# Reshaping a nanobody against holo-[acyl-carrier-protein] synthase

The starting design is a 121-residue nanobody that sits on a largely helical face of holo-[acyl-carrier-protein] synthase from Chlorobiaceae. All structures and binding effects here are computed rather than measured, so they may be mistaken.

Target sequence: MAIVQEIGMDIINVDRIRTSCNRYGDRFLMKILTENEIALCRKKADMTQSVAARFAAKEALSKALGCGISKQFNWHSVEILNNPEGKPFVRVIDKHSPLSEASISISLSHDKQYATAVVLVS

Starting nanobody: EVQLLESGGGEVQPGGSLRLSCAASGFTLSSYVMSWYRQAPGKQREWVSTISSSGSTKYAESVKGRFTISRDNAKNTLYLQMSSLRAEDTAVYYCAALNVLAPLPDDEEYWGQGTLVTVKP

Numbering runs sequentially along each chain, with no antibody scheme. The binder's V33, Y37, L98 and E109 gather around target R27, while its CDR2 loop covers target M30 and its CDR3 loop lies against target Y24. Each mutant is built on, and compared with, the working design, meaning the best one so far.

## L104→T

Q: What does a small polar side chain do at this CDR3 position?

A: L104→T is predicted to weaken binding greatly. The leucine rests against target T19, and the mutant has no dependable pose. Threonine may offer too little nonpolar surface to take its place.

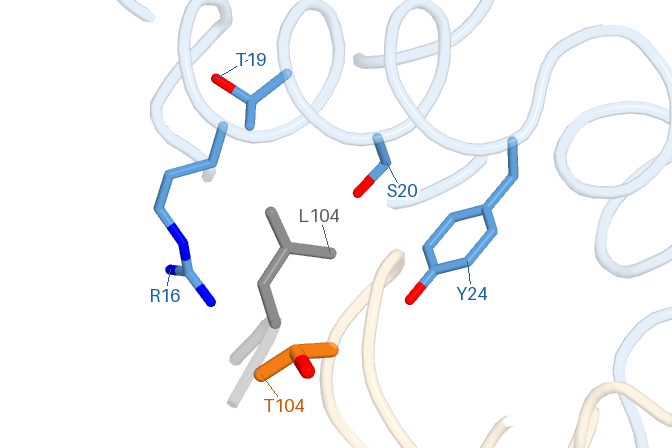
L104→T overlaid on the earlier pose, with the old side chain gray, the new one orange, and target R16, T19, S20 and Y24 blue. Each close-up shows one of several predicted models, with close polar atoms joined by dashes; some don't hold up in repeat predictions, and the text doesn't count them.

## T50→M and S52→L

Q: How does CDR2 respond to larger hydrophobic residues?

A: T50→M with S52→L ranks far worse. Both original residues lie against target M30, and the mutant cannot be placed reliably. Methionine usually welcomes nonpolar neighbors, so the problem may be space.

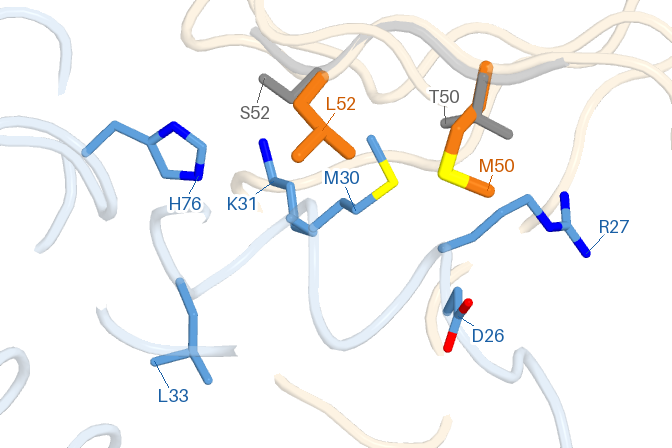
T50→M and S52→L overlaid near target M30, K31 and H76.

## A96→M and L98→Y

Q: What if the start of CDR3 grows bulkier?

A: With A96→M and L98→Y, predicted binding is sharply reduced. A96 only grazes target R27, whereas L98 nestles against target Y24 and R27. Crowding is plausible, but no clear pose emerges to show it.

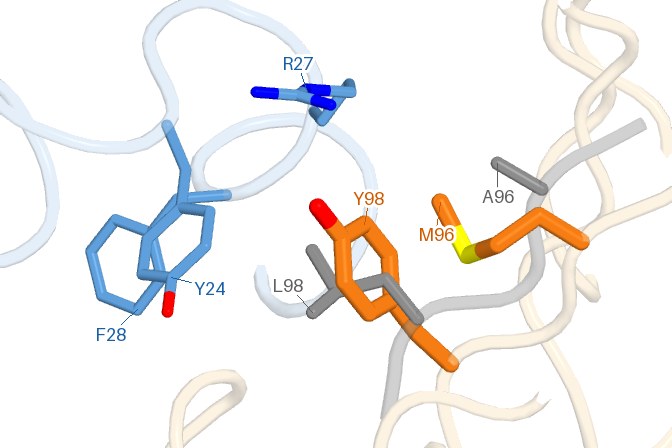
A96→M and L98→Y beside target Y24, R27 and F28.

## T57→Y and L104→T

Q: How does threonine at 104 fare alongside a CDR2 tyrosine?

A: T57→Y with L104→T is inferior by the score. T57 brushes target M30 and E35, and the leucine touching target T19 is again removed. The drop is smaller than for L104→T alone, but with the pose uncertain, contacts cannot say why.

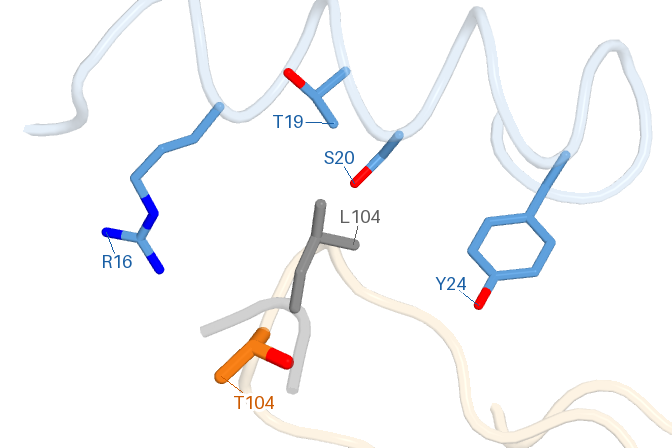
L104→T overlaid near target R16, T19, S20 and Y24.

## V33→W and E109→M

Q: What happens with tryptophan and methionine beside target R27?

A: V33→W with E109→M ranks much worse. V33 fits against target R27 and K31, and E109 forms a salt bridge with that arginine. The mutant finds no convincing placement, which could reflect the added bulk, the missing charge or both.

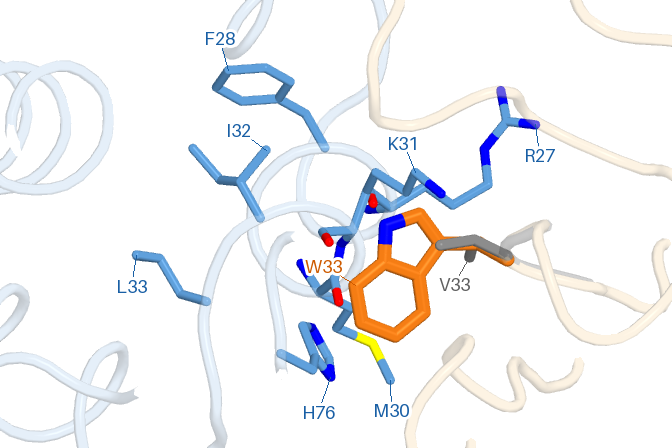
V33→W overlaid near target R27, M30 and K31.

## V33→Q and S54→N

Q: What do two amide side chains bring?

A: V33→Q and S54→N are predicted to weaken binding substantially. They alter both the valine beside target R27 and K31 and the serine that hydrogen-bonds to target H76, leaving the pose unresolved. Amides can hydrogen-bond too, but these longer side chains may not suit the spacing.

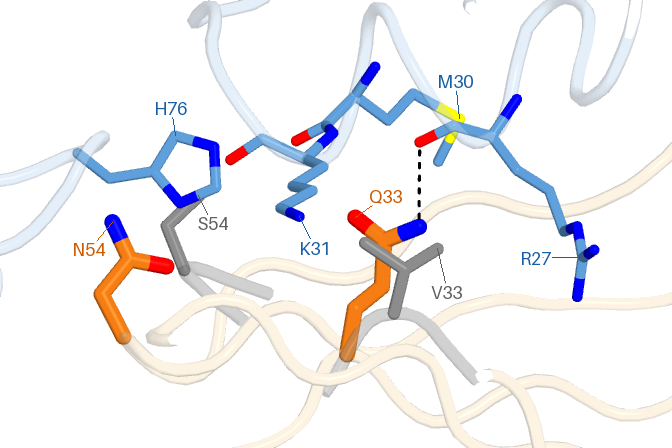
V33→Q and S54→N with target R27, M30, K31 and H76.

## V33→Y and K58→E

Q: How does an aromatic ring combine with a charge reversal?

A: V33→Y with K58→E is far inferior by the score. K58 pairs with target D26, although it also lies near the positive target R42. Glutamate might relieve one repulsion only to create another, and tyrosine might crowd target R27 and K31. No trustworthy pose tests either idea.

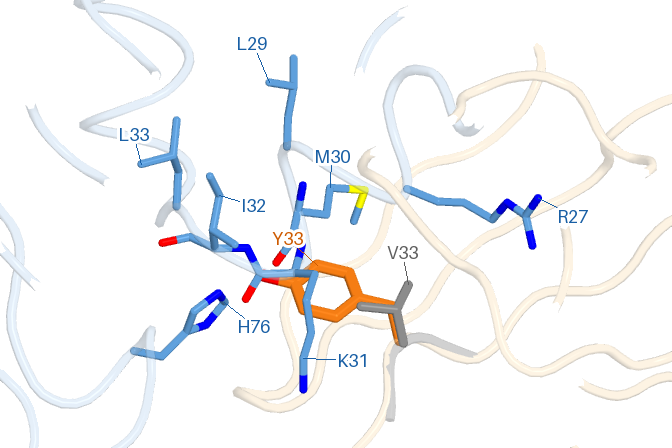
V33→Y overlaid near target R27, M30 and K31.

## V33→W and E109→Y

Q: What if tryptophan at 33 is paired with tyrosine at 109?

A: For V33→W with E109→Y, predicted binding is greatly reduced. Tyrosine cannot reproduce glutamate's salt bridge to target R27, and the placement is again uncertain. Every mutant enlarging V33 fares badly, which suggests a tight site, though each carries a second substitution.

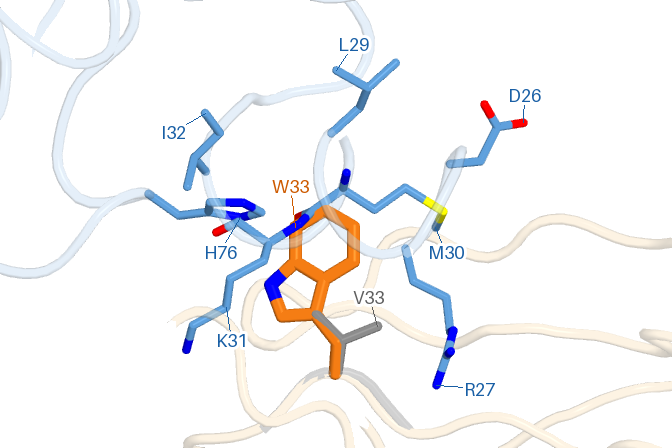
V33→W overlaid near target D26, R27, M30 and K31.

## P103→W

Q: What follows from exchanging a CDR3 proline for tryptophan?

A: P103→W ranks worse. The proline hardly meets target R16, yet the mutant has no well-defined pose. Direct contacts explain little here; proline's rigid backbone may help shape the loop.

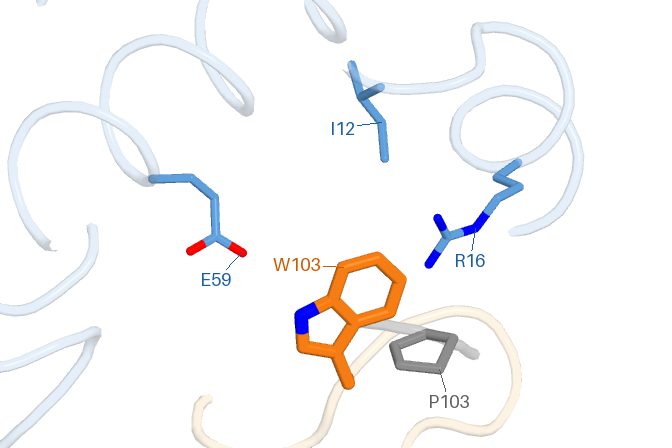
P103→W overlaid near target I12, R16 and E59.

## K58→Y and A102→R

Q: What if a positive charge moves from CDR2 to CDR3?

A: K58→Y with A102→R is predicted to weaken binding severely. The lysine that pairs with target D26 is gone, and arginine replaces an alanine with no consistent contact. Extra positive charge may suit this basic surface poorly, but there is no reliable pose to inspect.

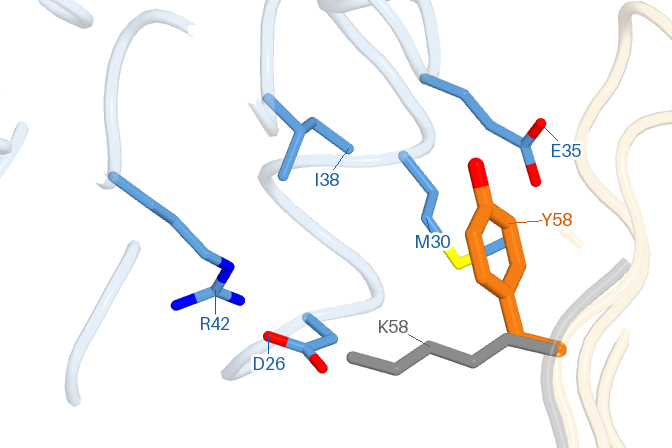
K58→Y overlaid near target D26, M30 and R42.

## L98→A

Q: What does trimming position 98 do?

A: L98→A is inferior by the score. Alanine lacks most of the side chain that meets target Y24 and R27, and the pose becomes uncertain. This lone substitution suggests that leucine's packing matters.

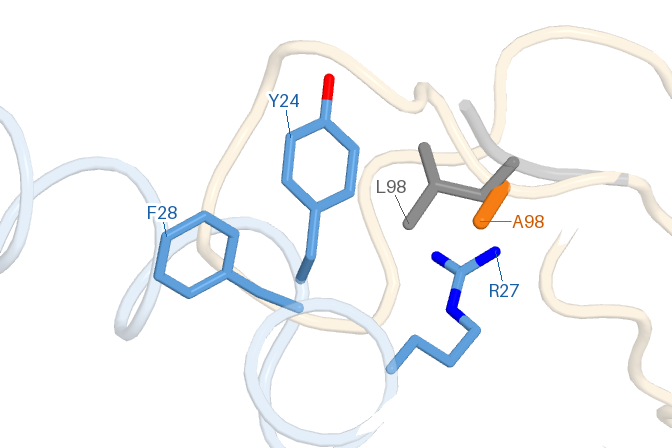
L98→A overlaid near target Y24, R27 and F28.

## N99→S and P105→D

Q: How do a serine and an aspartate affect CDR3?

A: N99→S with P105→D is predicted to strengthen binding, and this mutant becomes the working design. P105 has no steady partner, whereas D105 forms a salt bridge with target R16. Position 99 still hydrogen-bonds to target K31, now through a backbone contact.

Nearby, V100 gains a backbone hydrogen bond to target W75 and L101 settles against target I69 and S70, while binder S31 loses its backbone bond to target K31. The loop appears to reseat, and neither substitution can take sole credit.

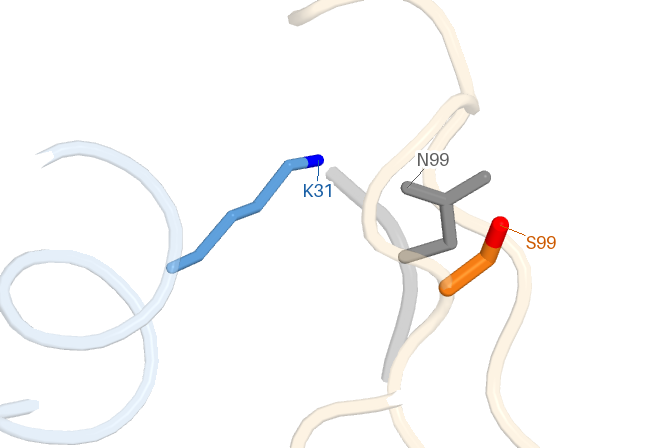
N99→S beside target K31.

## L101→F

Q: What changes with an aromatic ring at 101?

A: L101→F ranks better and is carried forward. Phenylalanine keeps leucine's contacts with target I69 and S70 and also reaches target K71 and N74. Its broad, flat ring probably covers this target loop more fully.

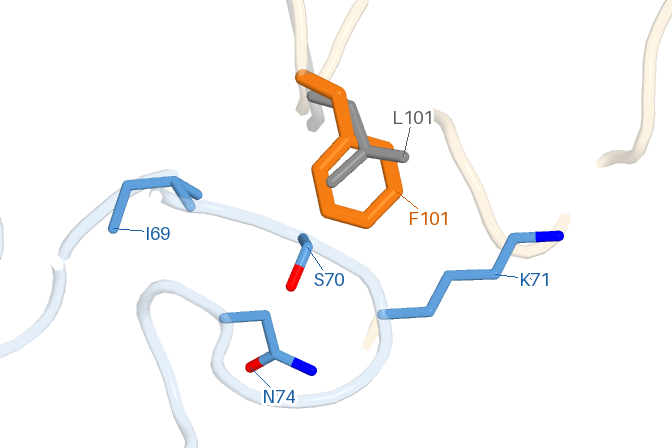
L101→F with target I69, S70, K71 and N74.

## S99→R and V100→A

Q: What if position 99 grows while its neighbor shrinks?

A: With S99→R and V100→A, predicted binding is reduced, so neither is kept. The backbone hydrogen bonds to target K31 and W75 survive, but packing is lost elsewhere: F101 leaves target I69, L104 leaves target I12, and E109 leaves target Y24. The pair may shift the rest of CDR3.

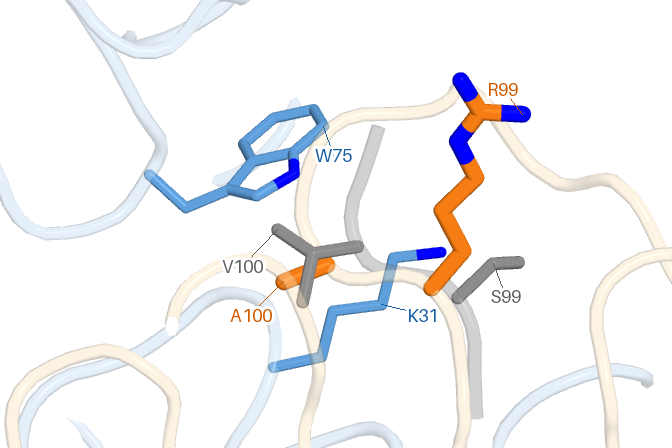
S99→R and V100→A with target K31 and W75.

## S31→D and D107→E

Q: What comes of adding one acidic side chain and lengthening another?

A: S31→D with D107→E is superior by the score, and both join the working design. Binder S31 only skims target K71, but D31 forms a salt bridge with it. E107 retains the aspartate's packing against target Y24 and salt bridge with target K31. The new charge pair is a plausible cause, though neither substitution is tested alone.

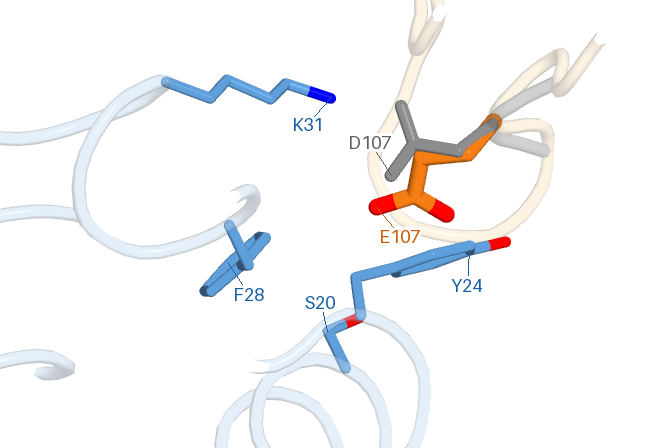
D107→E with target S20, Y24, F28 and K31.

## K58→Y and L98→Y

Q: How do these tyrosines behave in the current working design?

A: K58→Y with L98→Y ranks far worse. Tyrosine cannot supply lysine's charge for target D26, and it may be too large for leucine's place against target Y24 and R27. As in the earlier mutants carrying either substitution, no credible pose results.

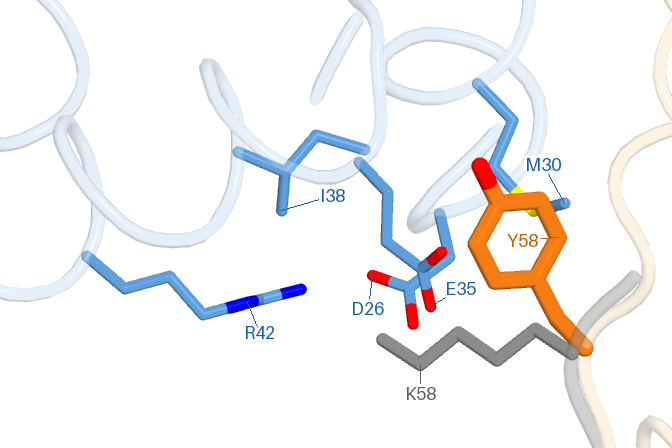
K58→Y overlaid near target D26, M30 and R42.

## S35→Y and T57→Y

Q: What happens when two small hydroxyl residues become tyrosines?

A: S35→Y and T57→Y are predicted to weaken binding greatly. Binder S35 sits against target R27, while T57 only glances off target M30. A ring at 35 could crowd the arginine, but the mutant's position is too uncertain to confirm that.

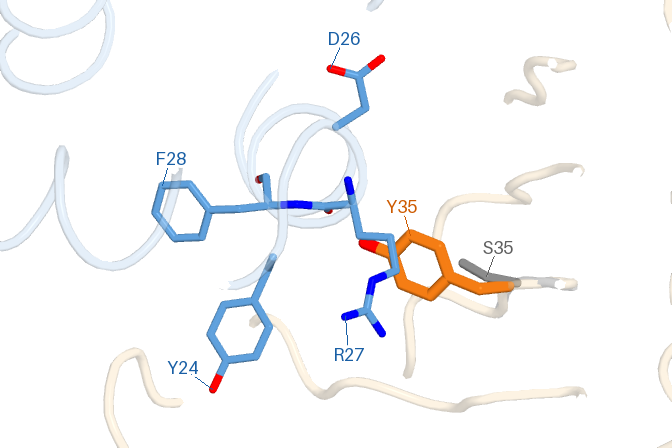
S35→Y overlaid near target Y24, D26, R27 and F28.

## The final design

The best design carries S31→D, N99→S, L101→F, P105→D and D107→E. It ranks far better than the start, and its interface is predicted with confidence.

Final sequence: EVQLLESGGGEVQPGGSLRLSCAASGFTLSDYVMSWYRQAPGKQREWVSTISSSGSTKYAESVKGRFTISRDNAKNTLYLQMSSLRAEDTAVYYCAALSVFAPLDDEEEYWGQGTLVTVKP

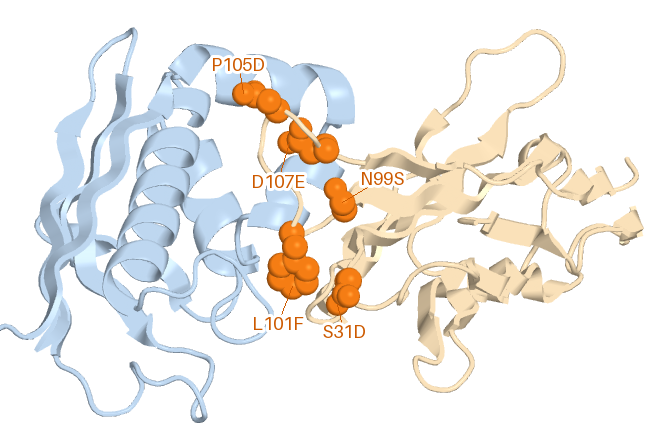
The final complex, with the target pale blue, the binder pale orange and the substituted side chains as orange spheres.

## What this target wants from a binder

The predictions favor acidic residues facing the target's positive charges: D31 for target K71, D105 for target R16, E107 for target K31 and E109 for target R27. Binder K58 supplies the reverse pairing with target D26.

At the center, they favor keeping the existing fit. V33, S35, Y37 and L98 surround target R27, the small T50 and S52 meet target M30, and S54 hydrogen-bonds to target H76. In CDR3, they favor S99 and V100 with their backbone hydrogen bonds, an aromatic ring at 101 for the target loop around S70, and leucine at 104, which ends up against target R16, I17, F28 and F55.

The predictions argue against adding bulk around target R27 and M30, removing the charges at binder positions 58 and 109, shrinking L98 or L104, and putting tryptophan in place of P103. The first two cautions rest on paired substitutions, so they describe a pattern more firmly than any single residue's role.